# Side-chain recognition between a minibinder and SufE

The target is the cysteine desulfuration protein SufE from Rosistilla: MQTITPDELREEFQEINDYDERLEYIIEFADGLPQMAAEHRVEPNRVQGCVSNVWLVASQRPGESADDSPIVDFEADSDAVITRGLIAIIVALLSGKSAKEILAIDIDGLFTELDLQGHLTRSRSNGLRSMVRRVRELAEAAL

The starting design is a 78-residue minibinder: NPVPPPSPAQEAVMQEVLRQLQNRYPALNPGDIERLFEEMAELALVRAKDFEEFQRMMQRAFEIMERYLGRQRRRLLQ

Predicted starting complex, target first:
């Protein structure tokens, strides 16, 4: 599973100033996102409020020490290419981290800083925010 | 902003680009190609200020999609 830190993502995007080049970089993340199994691409896993289909599956496992919050693993998919790329970035930033670590990362702020949602229409951007909210809710529930 | 409906001229360009992508990548599901392309077509409808800019954006979408679909086809064929 691909991982990236917020600072690594900033570094990559700050080296790319062209709109089309940034879009291609986002789509490369979509290329690296495993396709979700068909049995998981079902309505119970569908994120509400999204124009495209967005599916999210999460599970927990014990933290690495007794004092750590649980680790939350996410899988996600979409049938829209740019959305799939942005979802792949979110998975790379958040999946496999402790619930506390997930909640400490300001995804909305990072996406605004890098203008990542400038590659989506407003309605699709609102759907992506719904996915981020769902991820944060799952992390909160794990505490 | 809502995605405006395409004009007849815009619709013709969108359909031709989609047709070219589907014909070039027959090993890939044509419905999947359509859904992937639709997102980029919507961006062109929202952002283009005139038809000439719309055509340029659709040409860019074709080029980006061709590179992406080319990688998908190679992974399928290995």
């Amino acid at each position: 599973m691909q991982t990236i830190t917020p600072d690594e993502l900033r570094e990559e995007f700050q080296e790319i100033n062209d709109y089309d080049e940034r879009l291609e970089y986002i789509i490369e993340f979509a290329d690296g996102l495993p396709q979700m199994a068909a049995e998981h691409r079902v309505e119970p896993n569908r994120v509400q409020g999204c124009v495209s289909n967005v599916w999210l599956v999460a599970s927990q496992r014990p933290g690495e020490s007794a004092d750590d919050s649980p680790i939350v693993d996410f899988e996600a998919d979409s049938d829209a290419v740019i959305t799939r790329g942005l979802i792949a970035i979110i998975v790379a930033l958040l999946s496999g981290k402790s619930a506390k670590e997930i909640l400490a990362i300001d995804i909305d702020g990072l996406f605004t800083e890098l203008d990542l949602q400038g590659h989506l229409t407003r309605s699709r951007s609102n759907g992506l925010r719904s996915m981020v909210r769902r991820v944060r809710e799952l992390a909160e529930a794990a505490l | 902003n809502p995605v405006p409906p395409p004009s007849p001229a815009q619709e013709a360009v969108m359909q031709e680009v989609l047709r070219q992508l589907q014909n070039r990548y027959p090993a890939l599901n044509p419905g999947d190609i359509e859904r992937l392309f639709e997102e980029m077509a919507e961006l062109a409808l929202v952002r283009a200020k005139d038809f000439e800019e719309f055509q340029r954006m659709m040409q860019r979408a074709f080029e980006i999609m061709e590179r992406y679909l080319g990688r998908q086809r190679r992974r399928l064929l290995q």

The site on SufE has three parts. One helix presents the acidic D20, E24, E28 and D31 alongside Y19, L23 and I27. A loop carrying D79 and A80 leads into a helix that begins with V81, I82 and T83. The stretch from G118 to R124 adds nonpolar surface and positive charge.

The binder meets this site with its second and third helices. On the second, L36, M40 and L43 make nonpolar contacts, among the charged R35, E39, E42 and R47. On the third, I64, Y68 and a row of arginines face the target's acidic helix.

All structures and outcomes are computed rather than measured, with each effect drawn from a comparison of predicted interfaces. Substitutions are always in the binder, and each design is built on the best design so far and compared with it.

## 1. E39R

Binder E39, on the second helix, rests against target A80, I82 and R124. It forms hydrogen bonds to the backbone of V81, I82 and T83, and to the T83 side chain. With arginine in its place, computed binding goes down sharply, and the binder has no reliably predicted position on the target.

The first turn of a helix exposes backbone NH groups that suit a carboxylate. Arginine probably fails because it cannot accept their hydrogen bonds and brings positive charge near target R124. E39 stays.

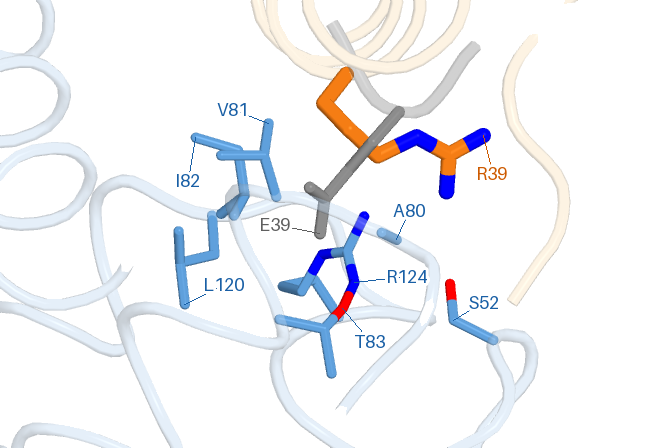
E39R is shown with the old side chain in gray, the new one in orange and target residues, including V81, I82, T83 and R124, in blue. These views use one predicted model apiece and draw its polar contacts as dashes; only those that persist from model to model count as bonds in the text.

## 2. R67Y

On the third helix, binder R67 forms a salt bridge with target E24. Computed binding goes up when tyrosine replaces it.

The ring gives up the ion pair and lies against target I27 and D31. In this setting, the surface it covers may be worth more than an exposed salt bridge. R67Y is carried forward.

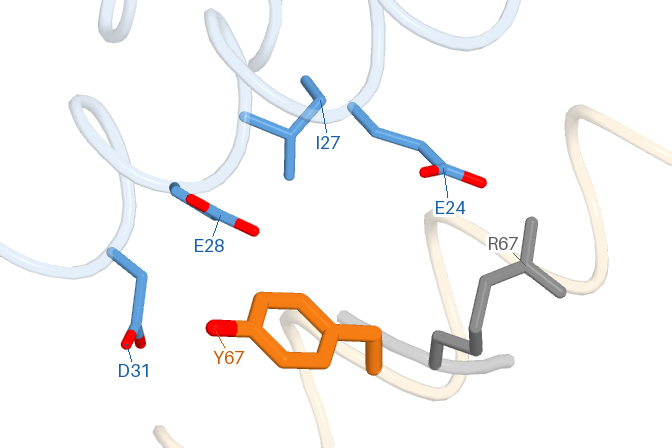
R67Y appears beside target E24, I27, E28 and D31.

## 3. M57L

Binder M57, also on the third helix, makes no lasting contact with SufE. Changing it to leucine sends computed binding up.

Leucine does not engage the target either, but contacts shift elsewhere. Binder V3 reaches target T121, R35 bonds to the backbone of target D79, and E39 settles against target V81. Some packing is lost, including that of binder M40 against V81. The effect seems indirect, perhaps a change in how the binder's helices sit together. This becomes the best design so far.

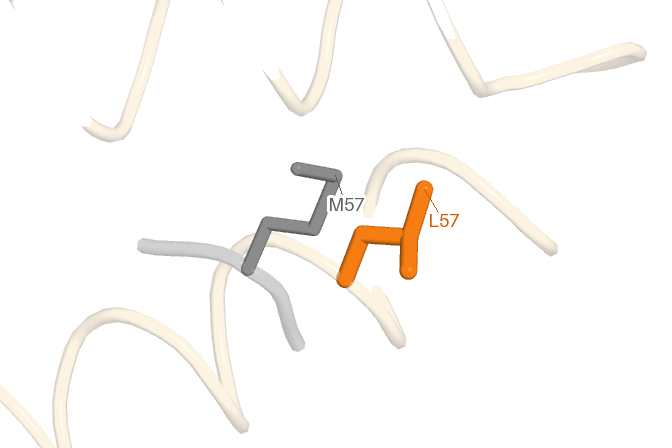
M57L is shown with no target residue near enough to draw.

## 4. E38Q

Binder E38, on the second helix, only grazes target R124. Glutamine keeps its shape but removes its charge, and computed binding goes down.

Q38 is just as marginal a neighbor of R124. Binder L36 gains contacts with target D79 and A80, while R35 loses its bond to the D79 backbone and M40 leaves target L23. Because charges attract at a distance, the glutamate may help without a close salt bridge. E38 is retained.

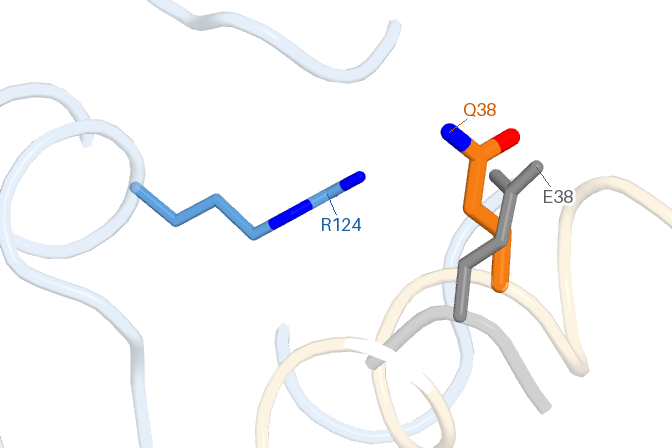
E38Q is drawn with target R124.

## 5. R75K

Near the end of the third helix, binder R75 now lies against target D31 and forms a salt bridge with it. Lysine leaves computed binding essentially unchanged.

K75 keeps the salt bridge without the packing, which suggests that the packing adds little. The substitution is not adopted.

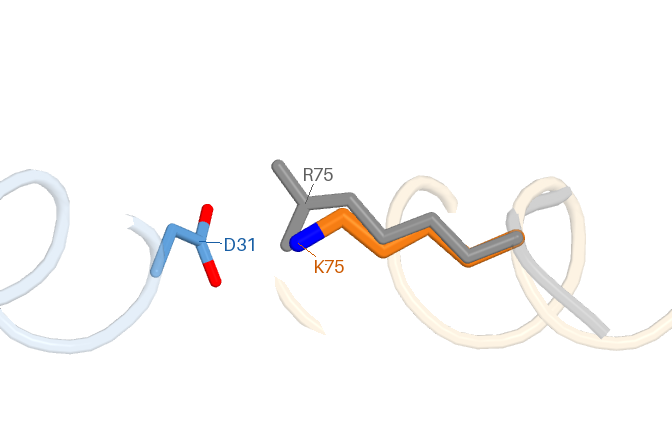
R75K is shown next to target D31.

## 6. Y68L

Binder Y68, on the third helix, spans target I27, D31 and V81. On substitution with leucine, computed binding drops steeply.

L68 reaches only V81. Binder I64 and R71 pick up contacts with target I27 and D31, respectively, but evidently do not compensate. Leucine lacks both the ring and the polar tip of tyrosine, and either loss could be responsible. The design is set aside.

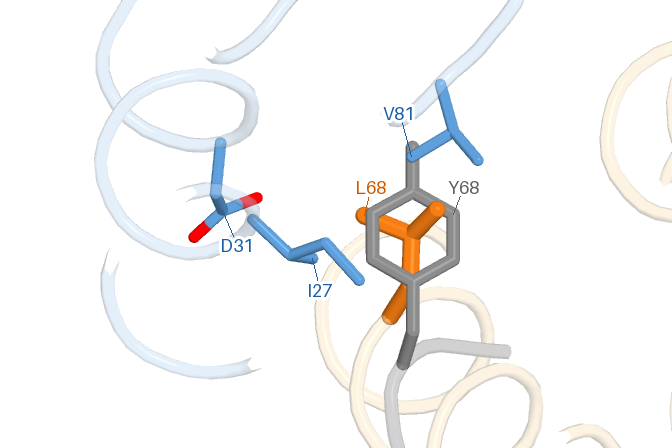
Y68L is drawn among target I27, D31 and V81.

## 7. Y68F

The same binder tyrosine, lying across target I27, D31 and V81, now loses only its hydroxyl. Computed binding again goes down by a large margin.

F68 touches target A30, D31, V81 and R84 but leaves I27, and binder V3 parts from target T121. A ring alone is therefore not enough. A polar group may help seat the side chain beside acidic D31, although the tyrosine shows no steady hydrogen bond to the target. Y68 stays.

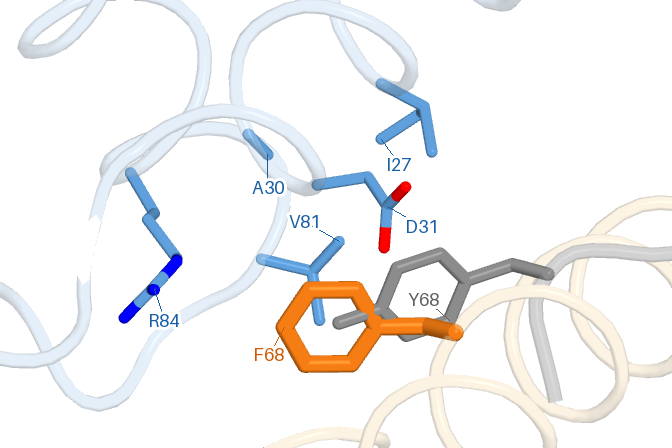
Y68F appears with target I27, A30, D31, V81 and R84.

## 8. V17I, L36F, V46E and R75K

Binder V17, on the first helix, has no regular target partner. On the second helix, L36 touches target V81 and V46 skims target T121, while R75 on the third pairs with target D31. With the four substitutions together, computed binding goes down.

I17 stays out of contact, F36 covers target V81 and I82, and K75 keeps the salt bridge. E46 lies against target T121 and bonds to the R122 backbone. However, binder R35 loses its salt bridge and backbone bond to target D79, and R47 leaves target Y19. These losses may outweigh the gains, but no single substitution can be blamed. None is kept.

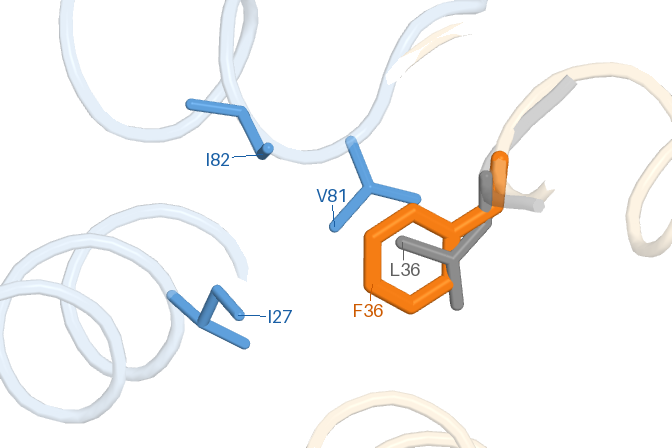
L36F is shown with target I27, V81 and I82.

## 9. P2Q, L36V, R47M and R75Y

Binder P2, in the opening loop, brushes target R122, while L36, R47 and R75 contact target V81, Y19 and D31, respectively. Replacing all four takes computed binding far down.

No dependable arrangement of the complex emerges, so contacts cannot explain the result. A looser loop, a shorter branched side chain in the second helix and the removal of two positive charges facing an acidic site could each contribute. The best design so far is unchanged.

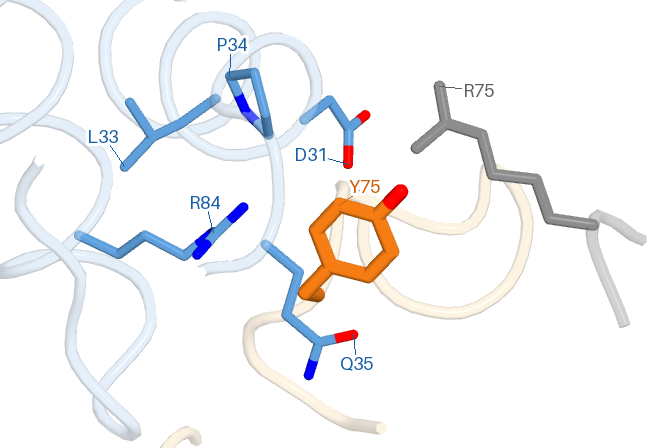
R75Y, overlaid on the earlier design's pose, is drawn near target D31, L33, P34, Q35 and R84.

## 10. S7T, L36F, Y67R and Y68H

Binder S7, in the opening loop, has no persistent target contact, and by this stage neither does Y67. L36 touches target V81, and Y68 spans target I27, D31 and V81. Computed binding goes up with this set of substitutions.

T7 remains free of the target, F36 reaches target I27 as well as V81, and R67 restores the salt bridge to target E24. H68 keeps the contacts with I27 and V81 and forms a hydrogen bond to target D31.

Histidine, like tyrosine, combines a flat ring with a polar group, which could explain why it is accommodated where leucine and phenylalanine are not. The gain nonetheless belongs to the group as a whole, and L36F also occurs in the less favorable design 8. All four substitutions are carried forward.

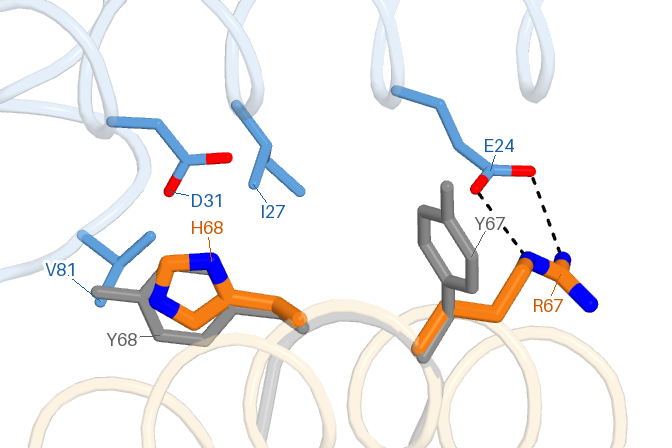
Y68H and Y67R are shown against target E24, I27, D31 and V81.

## 11. L43G

Binder L43, on the second helix, nestles against target H119 and L120. Removing its side chain lowers computed binding.

G43 makes only a glancing contact with target Y19, and a new salt bridge between binder E39 and target R124 does not make up the difference. Glycine probably leaves nonpolar surface uncovered and may also loosen the helix. L43 is retained.

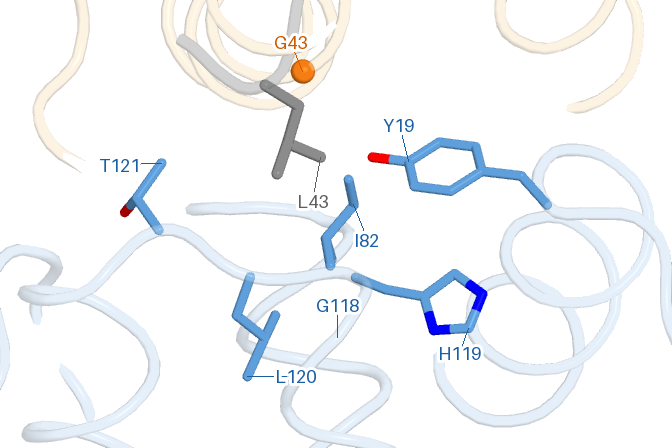
L43G appears with target residues including Y19, I82, H119 and L120.

## 12. R75K

Binder R75 still lies against target D31 in a salt bridge, and lysine is now tested alongside H68, which also bonds to that aspartate. Computed binding holds about level.

This time K75 scarcely reaches D31. The salt bridge seems dispensable, perhaps because binder H68, R71 and Q72 already engage the same residue. Arginine remains.

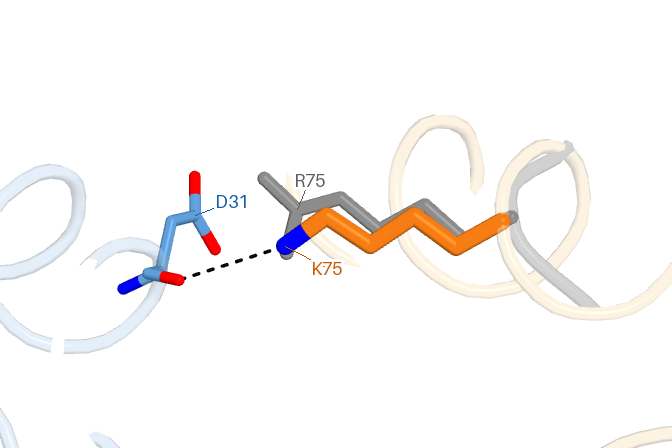
R75K is drawn beside target D31.

## 13. R67M

Methionine replaces binder R67, the salt-bridge partner of target E24. There is little change in computed binding.

M67 rests against E24, and binder R60 takes up a salt bridge to it. This exchange may offset the lost charge, or the original pair may simply contribute little. The design is not taken forward.

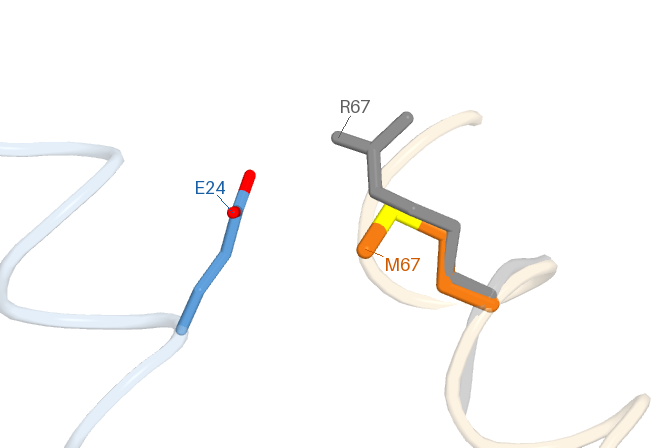
R67M is shown with target E24.

## 14. E39V, E42D, I64V and R67Q

Binder E39 bonds to the target backbone from V81 to T83, and E42 pairs with target R124. On the third helix, I64 lies against target D20 and E24, and R67 pairs with E24. When all four change, computed binding falls a long way.

The binder can no longer be placed with confidence. Valine cannot reproduce the hydrogen bonds of E39, a likely cause in view of design 1, although the other substitutions may add to the loss. All four are discarded.

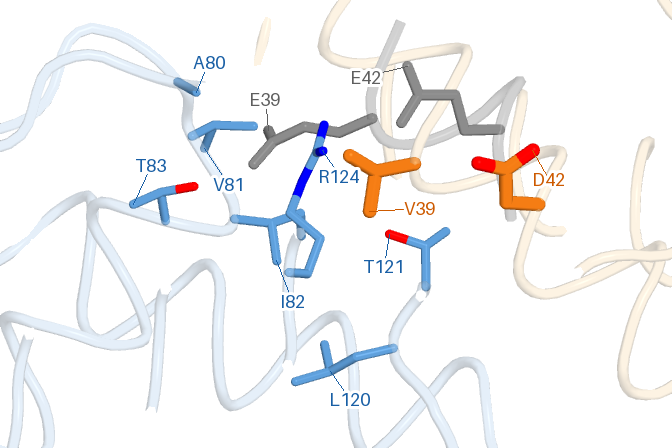
E39V and E42D are drawn with target residues including V81, I82, T83 and R124.

## 15. R67Y

Binder R67, paired with target E24, changes to tyrosine again, now in the presence of T7, F36, L57 and H68. Computed binding stays about the same.

Y67 finds no stable partner on the target. The contacts with target I27 and D31 seen in design 2 are absent, so the earlier benefit appears to depend on the surrounding residues. R67 stays.

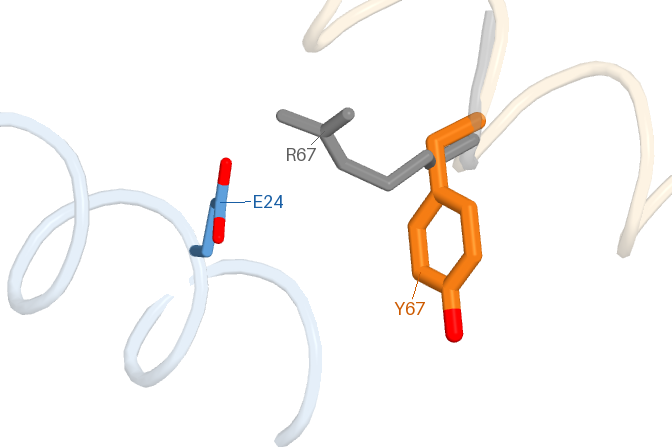
R67Y appears near target E24.

## 16. E39L, M40F, I64K and R75N

Binder E39 holds the target backbone from V81 to T83, and its neighbor M40 touches target L23 and I82. I64 meets target D20 and E24, and R75 pairs with target D31. This combination drives computed binding sharply down.

The bound position is again uncertain. Leucine is close to glutamate in size, but its side chain accepts no hydrogen bonds, and phenylalanine may crowd the space that flexible methionine fills. The effects cannot be separated, though all three designs lacking E39 fare alike. No substitution is kept.

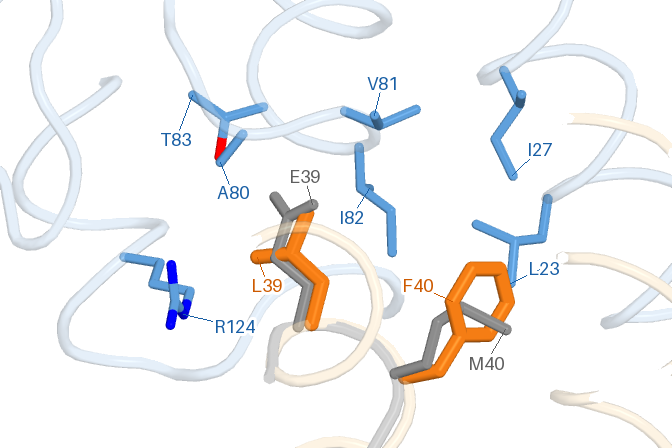
E39L and M40F, overlaid on the earlier design's pose, are shown with target residues including L23, V81, I82 and T83.

## 17. E42Y

Binder E42, on the second helix, forms a salt bridge with target R124. With tyrosine here, computed binding goes down.

The ring lies on target L120 and T121, while binder L43 loses L120 and V3 loses T121. Tyrosine thus seems to sacrifice an ion pair for surface that the binder already covers. Gains elsewhere, including a salt bridge from binder R47 to target D20, do not repay the cost. E42 is retained.

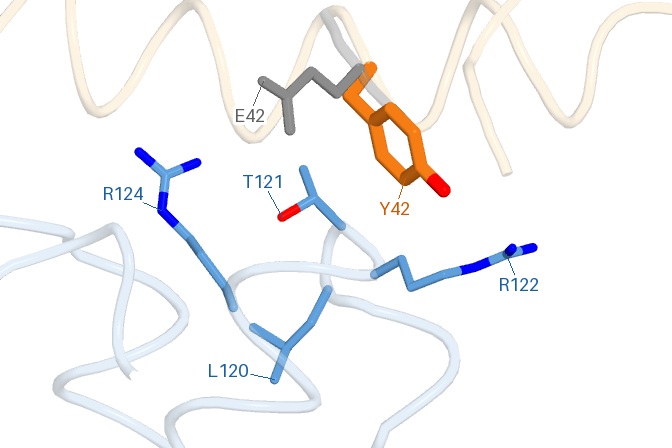
E42Y is drawn with target L120, T121, R122 and R124.

## 18. R75Y

Binder R75, paired with target D31, becomes tyrosine with no accompanying substitution. Computed binding is much as before.

Y75 makes no sustained target contact, further evidence that this position contributes little. The result also suggests that R75Y alone does not account for the large loss in design 9. The substitution is not adopted.

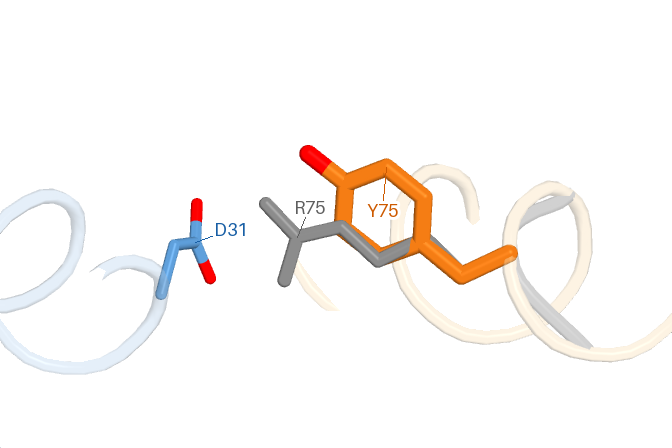
R75Y is shown beside target D31.

## What SufE wants from a binder

The best design overall is design 10: NPVPPPTPAQEAVMQEVLRQLQNRYPALNPGDIERFFEEMAELALVRAKDFEEFQRLMQRAFEIMERHLGRQRRRLLQ

It differs from the start by S7T, L36F, M57L and Y68H, with position 67 back at arginine. Its computed binding is far higher than that of the starting design, and its interface is predicted with confidence.

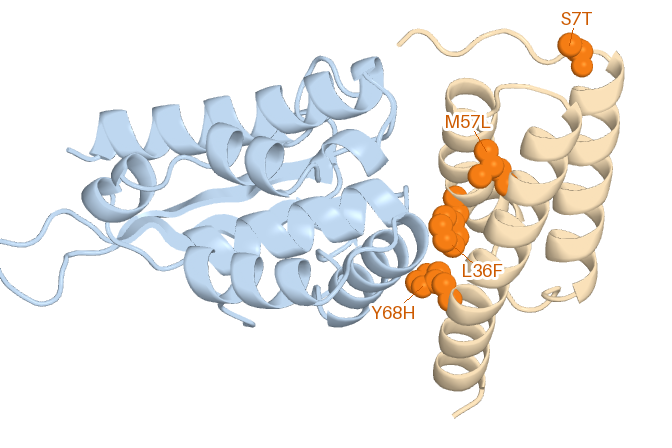
The whole final complex is shown with the target in pale blue, the binder in pale orange and the side chains that differ from the start as orange spheres.

The predictions most clearly favor two features. One is glutamate at binder position 39, accepting hydrogen bonds from the target helix that begins at V81. The other is a ring with a polar group at position 68, histidine or tyrosine, where target I27 and V81 meet D31.

Around these, the favored design places nonpolar side chains at binder positions 36, 40 and 43, covering target L23, I27, V81, I82 and L120, although only L43 is tested alone. The predictions also prefer glutamates at positions 38 and 42, near target R124, and leucine at position 57, outside the interface. Binder arginines complement target D20, E24, D31 and D79, but those at positions 67 and 75 can be replaced singly at little predicted cost.

The changes to avoid, on these predictions, are removing the carboxylate at binder position 39, putting a purely nonpolar side chain at 68, stripping the side chain from 43 and neutralizing 38 or 42.